The target is the ribonuclease VapC from a Betaproteobacteria bacterium.

Target sequence: MVIYADTNVLLSLFCPDSLSAAAAAWYENASEPVCISPWTVMEFRSNMGLRVRKGLLPRGKSMAVMRQFDSATIANFHLLAPAHEHFIRAGEWLAKPECALRSADALHLAIAFGHGCKQFVSFDLALGAAAKKLGLPVVGLKA

Starting binder sequence: MKAAKALVKILKDFVKNDGSEFDLIRGVYRLIVKFAEENGIKSKKLILKAAERAFAKLAELLLEEDEEEFIEDQEDSFENILEDFKEAAEKQ

Modelled complex:
Amino acid sequence: MVIYADTNVLLSLFCPDSLSAAAAAWYENASEPVCISPWTVMEFRSNMGLRVRKGLLPRGKSMAVMRQFDSATIANFHLLAPAHEHFIRAGEWLAKPECALRSADALHLAIAFGHGCKQFVSFDLALGAAAKKLGLPVVGLKA
Amino acid sequence: MKAAKALVKILKDFVKNDGSEFDLIRGVYRLIVKFAEENGIKSKKLILKAAERAFAKLAELLLEEDEEEFIEDQEDSFENILEDFKEAAEKQ
Repeated sequence: MVIYADTNVLLSLFCPDSLSAAAAAWYENASEPVCISPWTVMEFRSNMGLRVRKGLLPRGKSMAVMRQFDSATIANFHLLAPAHEHFIRAGEWLAKPECALRSADALHLAIAFGHGCKQFVSFDLALGAAAKKLGLPVVGLKA
Repeated sequence: MKAAKALVKILKDFVKNDGSEFDLIRGVYRLIVKFAEENGIKSKKLILKAAERAFAKLAELLLEEDEEEFIEDQEDSFENILEDFKEAAEKQ
């Protein structure tokens, strides 16, 4: 089954935290290569920068984690290219007044399902609830 | 305890080899699953709770600039985590 992982799952796979157990359990049992996108890479790097600015992670450790993530992007993940159609589709969802998705999350979902992923995996419960209303198969990982 | 020493060894190898956090997280999880199997523990909830405690310790270590000083103390911490895990499983 082709699965797209939200950025928050990857952060827990590369930065030990309270959600790392659930992320590791999920990843170790995945039978197919996990998909991400260039959008994922941008969000990962943004989060690393934020952690350094907030004093939550030393700069040297952040740089090491980003190098490991870059290596894993080549060796362990499938990188899915965004297309114009994905931005249009995400925009259509976001234009609906009842849609509670953030723009970043809508774009992740559009890339994943536009490429034919069968599942989207995330820790974000609000994302899961909003995606369910759109009929998208999102799996929530619980701590 | 063999499992606690194995967890410390993974940490020492991580520091010595300038290792990958990705590999470290997966390796720690695998050791906890192995410990559960060796002790006949099948509860996924208890396995995850033990892993969560172990990863909280790892998060502390990754904030330290001199990780070597903290590794010496981690065998007892991991031993406590694994003993608590085993005790919780015995009550079920």

All structures and effects on binding described here come from a prediction model, and none from a laboratory measurement.

The first trial takes the starting binder as its parent and introduces p.Phe22Tyr and p.Ile25Asn, both in helix 2. Phe22 lies against the target's Leu13, Phe14, Tyr27, Ala72 and Asn76, and Ile25 against its Leu13, Phe14 and Pro16. With this pair, the predicted verdict for binding is severe impairment. The model cannot place the variant reliably. Both mutations bring polar groups to a largely hydrophobic patch, where shedding water is probably costly, though their effects cannot be separated.

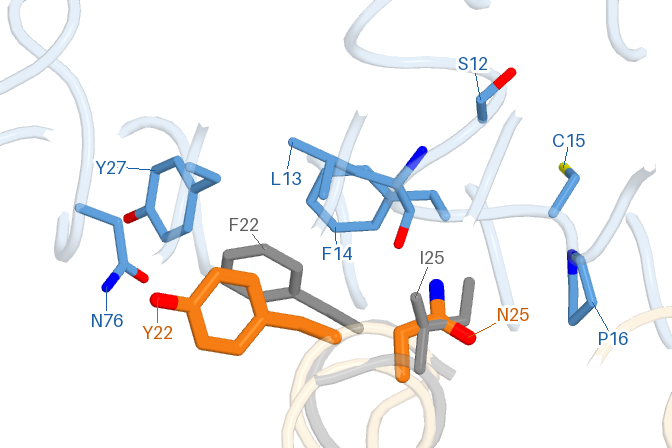
Binder mutations p.Phe22Tyr and p.Ile25Asn, laid onto the parent's pose near the target's Leu13, Phe14 and Tyr27, with old side chains gray, new ones orange and target residues blue. Only one of the repeated predictions is pictured each time, with dashes for its possible hydrogen bonds; the text goes by what most predictions agree on, which may be fewer bonds.

The next trial revisits the same residues on that patch with p.Phe22Trp and p.Ile25Leu. This variant comes out roughly at parity in predicted affinity, so the parent stays. Trp22 keeps the phenylalanine's partners and also reaches the target's Phe77, while Leu25 exchanges the target's Phe14 for Ser20. Elsewhere, binder Glu21 gains a salt bridge to target Lys61, and binder Tyr29 a hydrogen bond to target Asn29. The patch seems to accept other hydrophobic shapes, but added contacts need not bring an advantage.

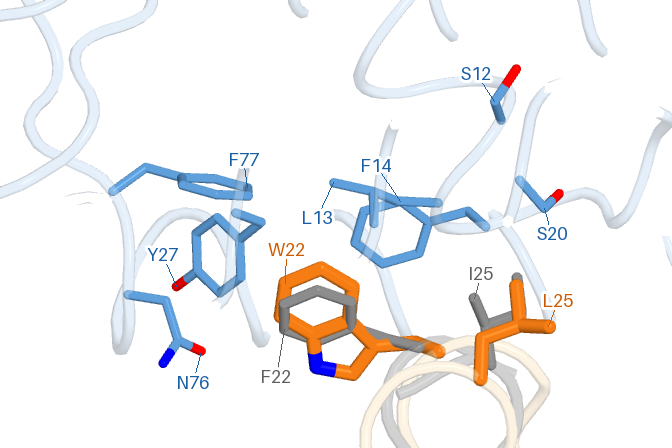
Binder mutations p.Phe22Trp and p.Ile25Leu beside the target's Leu13, Phe14, Ser20, Tyr27 and Phe77.

Now p.Ile25Leu is paired with p.Arg30Ser. Ile25 sits on the hydrophobic patch, and Arg30, further along helix 2, forms a salt bridge with the target's Glu28. This form of the binder is predicted to grip the target far less tightly, and no dependable bound structure emerges. Since leucine was tolerated alongside Trp22, suspicion falls on replacing the long, positive arginine with a short serine, although that mutation is not tested alone.

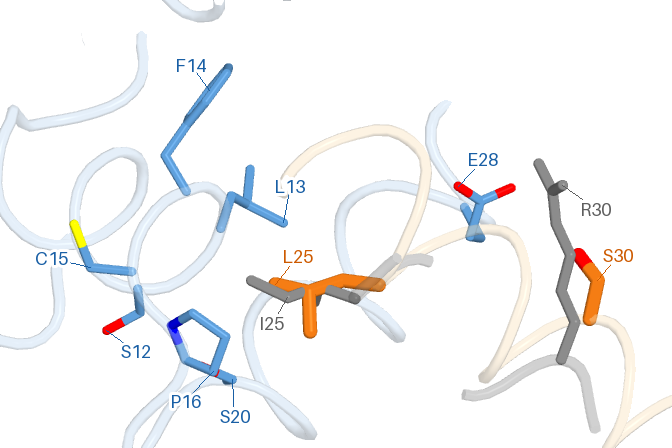
Binder mutations p.Ile25Leu and p.Arg30Ser with the target's Leu13, Phe14, Pro16 and Glu28.

The mutation p.Phe85Leu alters a helix 4 residue that has no lasting contact with the target. The short version is likely no change in binding, and the parent is kept. Leu85 also stays clear of the target, which probably explains why the swap matters so little.

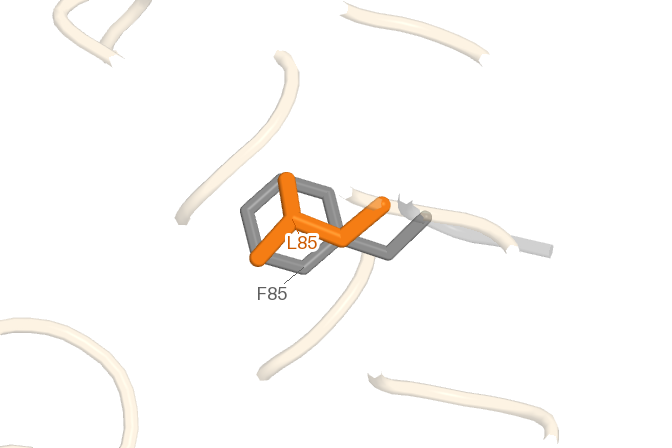
Binder mutation p.Phe85Leu, with no target residue near enough to be drawn.

Back in helix 2, p.Tyr29Asp replaces a ring that rests on the target's Ala24, Ala25 and Glu28. The modelled interaction loses a great deal of strength against the parent, and the binder's position becomes uncertain. Aspartate probably cannot cover the alanines as a broad ring does, and it brings a negative charge toward Glu28.

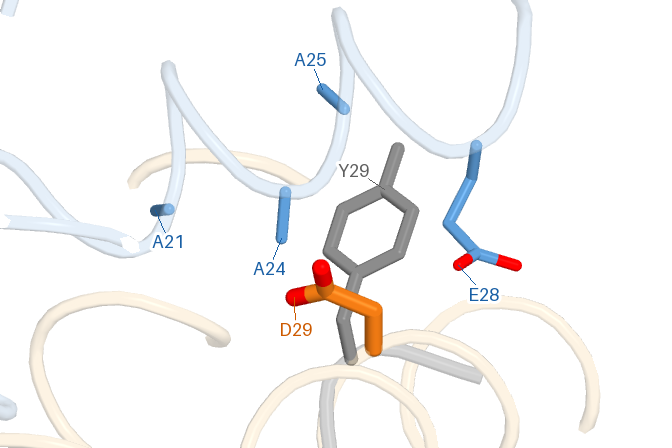
Binder mutation p.Tyr29Asp, laid onto the parent's pose by the target's Ala21, Ala24, Ala25 and Glu28.

The following trial combines p.Arg26Ser and p.Glu67Gln. Arg26, in helix 2, leans on the target's Tyr27 and Glu28 and forms a salt bridge with the latter, while Glu67, in helix 4, pairs with the target's Lys61. If both mutations are introduced, the computed verdict is major impairment. The model finds no trustworthy arrangement for the complex. Losing both charge pairs is a plausible cause, but the share of each is unknown.

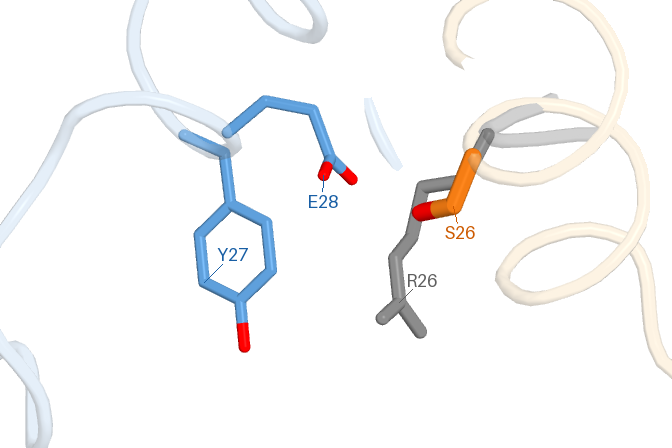
Binder mutation p.Arg26Ser next to the target's Tyr27 and Glu28.

With p.Tyr29Ile, the ring over the target's Ala24, Ala25 and Glu28 gives way to a branched hydrocarbon. The variant shows a loss of predicted affinity, though a smaller one than with aspartate. Again the bound position is unresolved. Hydrophobicity alone appears insufficient here, and the reach and flat face of tyrosine may be what suits this surface.

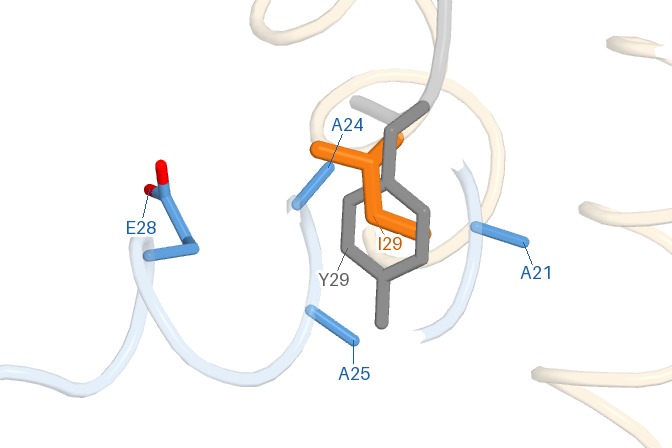
Binder mutation p.Tyr29Ile facing the target's Ala21, Ala24, Ala25 and Glu28.

In helix 3, p.Leu48Ile changes a residue that touches the target's Ala21. The Ile48 form is expected to grip about as tightly as the parent, which stays in place. Its contact shifts to the target's Ala25, apparently trading one small hydrophobic contact for an equivalent one.

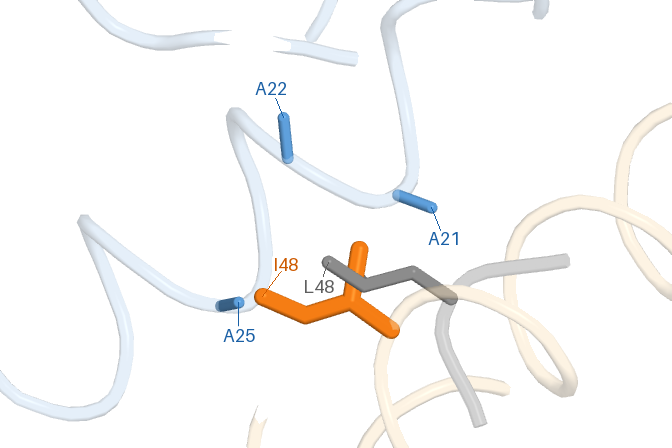
Binder mutation p.Leu48Ile near the target's Ala21, Ala22 and Ala25.

One turn along, p.Ala51Arg replaces a methyl group that also meets the target's Ala21. In short, binding is likely to be much worse. The model no longer settles on a bound position. Alanine against alanine implies a close approach between the helices, probably leaving no room for a long, charged side chain.

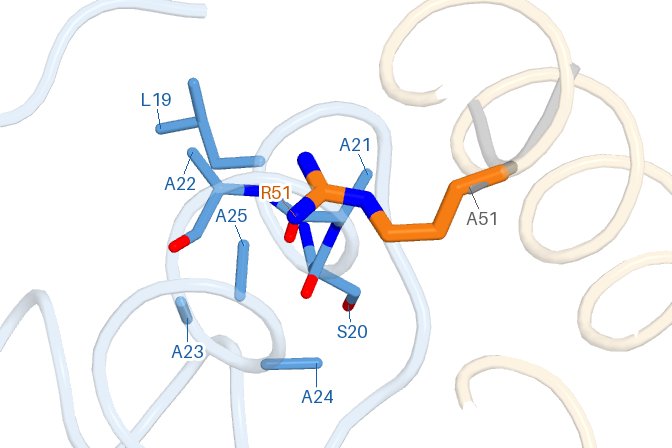
Binder mutation p.Ala51Arg, laid onto the parent's pose against the target's Leu19 through Ala25.

At the start of helix 2, p.Glu21Gln neutralizes a residue that lies against the target's Val65. The predicted interaction gains greatly in strength, and this variant becomes the parent. Gln21 hydrogen bonds to the backbone of the target's Phe14, and its own backbone bonds to the target's Gln68. An amide can donate a hydrogen bond where a charged carboxylate cannot, and is cheaper to bury, which may explain the gain.

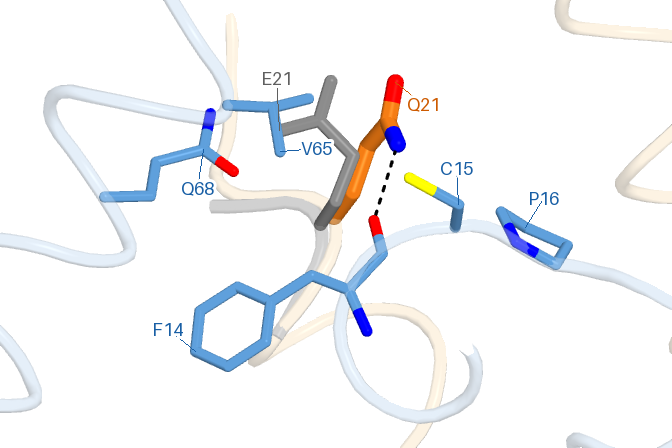
Binder mutation p.Glu21Gln among the target's Phe14, Val65 and Gln68.

On this parent, p.Phe22Met removes the ring lying against the target's Leu13, Phe14, Tyr27, Ala72 and Asn76. With methionine introduced, the model's verdict is heavy impairment of binding. Met22 loses Leu13 and Ala72, binder Gln21 loses its bond to target Phe14, and the packing of binder Ser20 and Arg26 is reduced. New contacts with the target's Gln68 and Lys61 evidently do not compensate. A slender, flexible chain probably fills this site less well than phenylalanine or tryptophan.

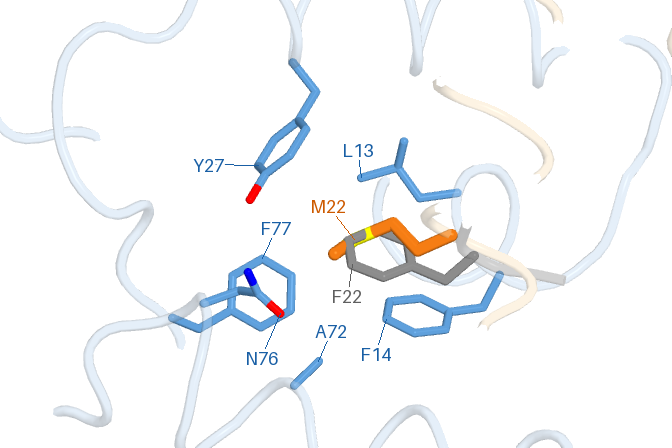
Binder mutation p.Phe22Met surrounded by the target's Leu13, Phe14, Tyr27, Ala72 and Asn76.

Next come p.Gln21Thr and p.Ala56Lys together. Gln21 bonds to the target's Phe14 backbone and Gln68, while Ala56, in helix 3, has no persistent target contact. The variant delivers a gain in predicted affinity, and both mutations are carried forward. Thr21 preserves the glutamine's bonds and adds a side-chain hydrogen bond to Gln68. The backbone of binder Gly19 also bonds to Gln68, while binder Ile25 gives up a contact with target Cys15. Lys56 stays off the target, so the richer bonding around Thr21 is an attractive explanation, but neither mutation is isolated.

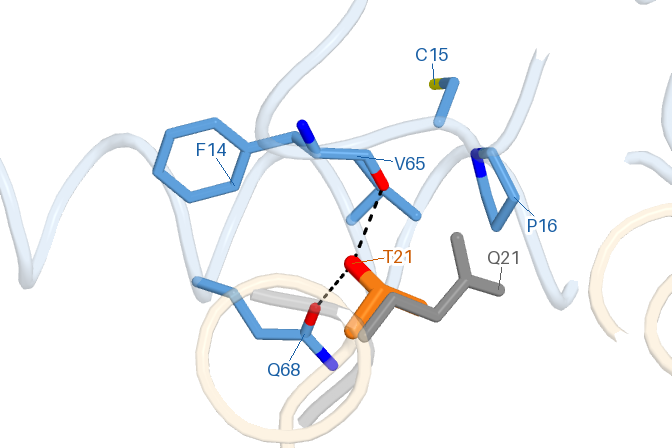
Binder mutation p.Gln21Thr beside the target's Phe14, Cys15 and Gln68.

The mutation p.Arg26Glu reverses the charge of the residue that rests on the target's Tyr27 and pairs with its Glu28. The Glu26 form grips less tightly in the prediction and is set aside. The salt bridge is replaced by like charges at close range, and binder Phe22 loses touch with target Asn76. Together with the earlier serine variant, this suggests a need for a long, positive side chain.

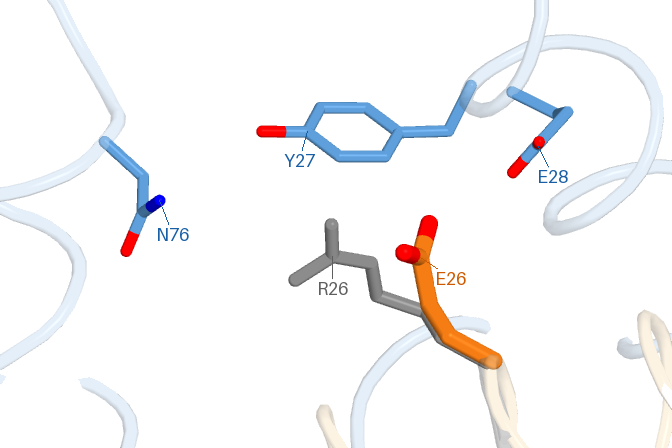
Binder mutation p.Arg26Glu with the target's Tyr27, Glu28 and Asn76.

In helix 3, p.Ala59Asp changes a residue that touches the target's Pro16 in the current parent. The short answer is likely worse binding, so Ala59 stays. Asp59 still meets Pro16, and binder Leu62 gains packing against target Lys61. The contacts alone do not explain the loss, though a carboxylate may be costly to hold against the nonpolar proline ring.

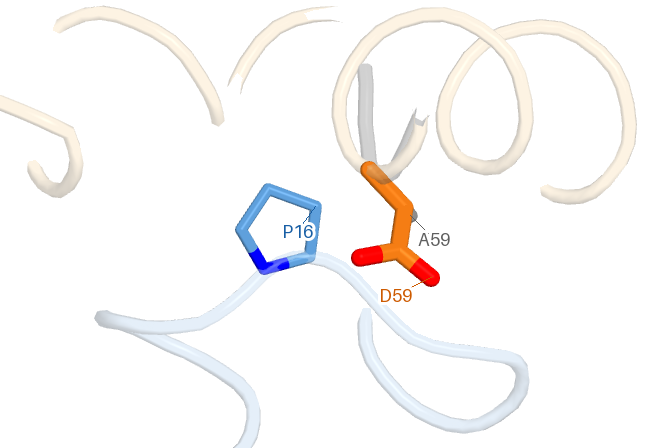
Binder mutation p.Ala59Asp against the target's Pro16.

With p.Arg30Lys, the trial concerns a residue that both lies against the target's Glu28 and forms a salt bridge with it. The computed interaction keeps about the strength of the parent, which is retained. Lys30 maintains the packing without the salt bridge. A long, positive side chain near Glu28 may therefore be enough, even without direct pairing.

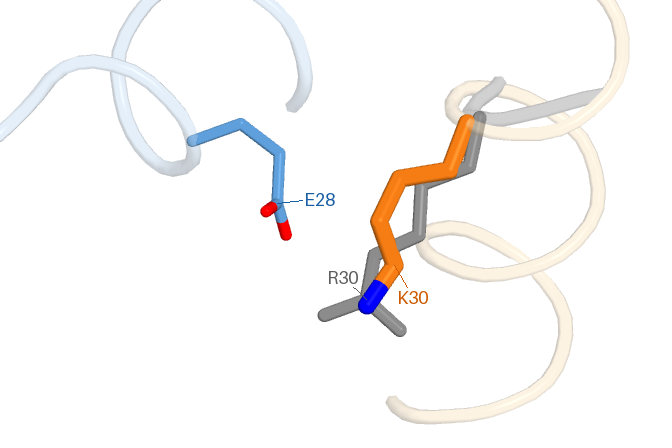
Binder mutation p.Arg30Lys alongside the target's Glu28.

The mutation p.Phe55Met replaces a helix 3 ring resting on the target's Ser20 and Ala21. If it is introduced, the predicted verdict for binding is improvement, and the variant becomes the parent. Met55 touches the same residues, so the contacts offer no clear reason. A flexible chain may simply fit these small residues more comfortably than a rigid ring.

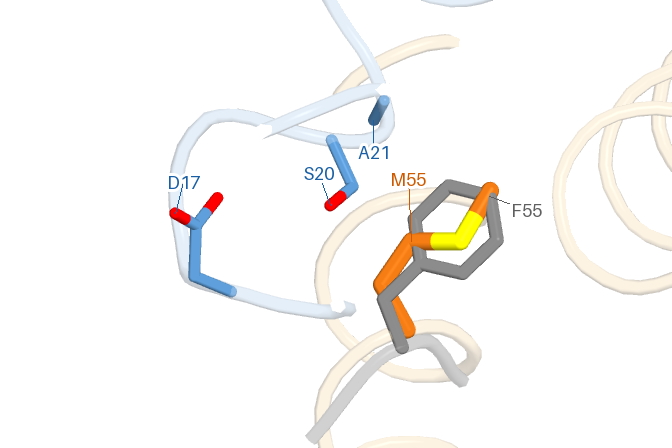
Binder mutation p.Phe55Met near the target's Asp17, Ser20 and Ala21.

The best design overall carries p.Glu21Thr, p.Phe55Met and p.Ala56Lys. It is predicted to bind far better than the starting binder, with a confidently modelled interface.

Final binder sequence: MKAAKALVKILKDFVKNDGSTFDLIRGVYRLIVKFAEENGIKSKKLILKAAERAMKKLAELLLEEDEEEFIEDQEDSFENILEDFKEAAEKQ

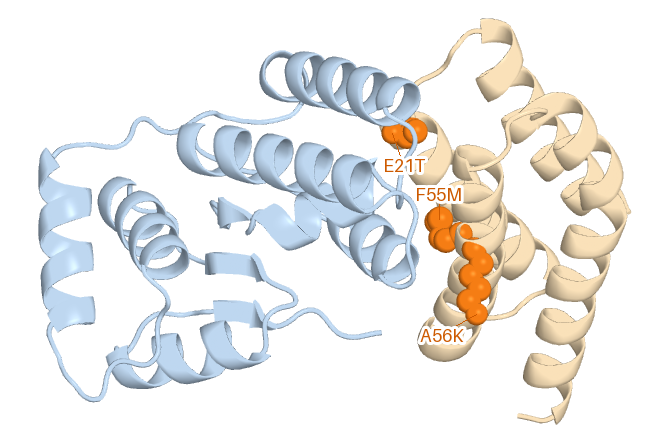
The whole final complex, with the target pale blue, the binder pale orange and the side chains that differ from the start as orange spheres.

For this target, the predictions favor an interface carried by binder helix 2 and supported by helix 3. Binder position 21 does best with a neutral hydrogen bonder, glutamine or threonine, addressing the target's Phe14 backbone and Gln68. Position 22 suits a large hydrophobic aromatic, and position 25 an aliphatic chain, on the patch around the target's Leu13 and Phe14. Tyrosine is favored at 29, over the target's Ala24 and Ala25, with long, positive side chains at 26 and 30 facing its Glu28. In helix 3, the predictions favor leucine or isoleucine at 48, alanine at 51 and 59, and methionine at 55. Binder Glu67 pairs with target Lys61, though its separate value is untested.

The predictions argue against negative charge near the target's Glu28 or Pro16, a bulky charged residue at binder position 51, added polarity at 22 and 25 together, and giving up the aromatic ring at 22 or 29.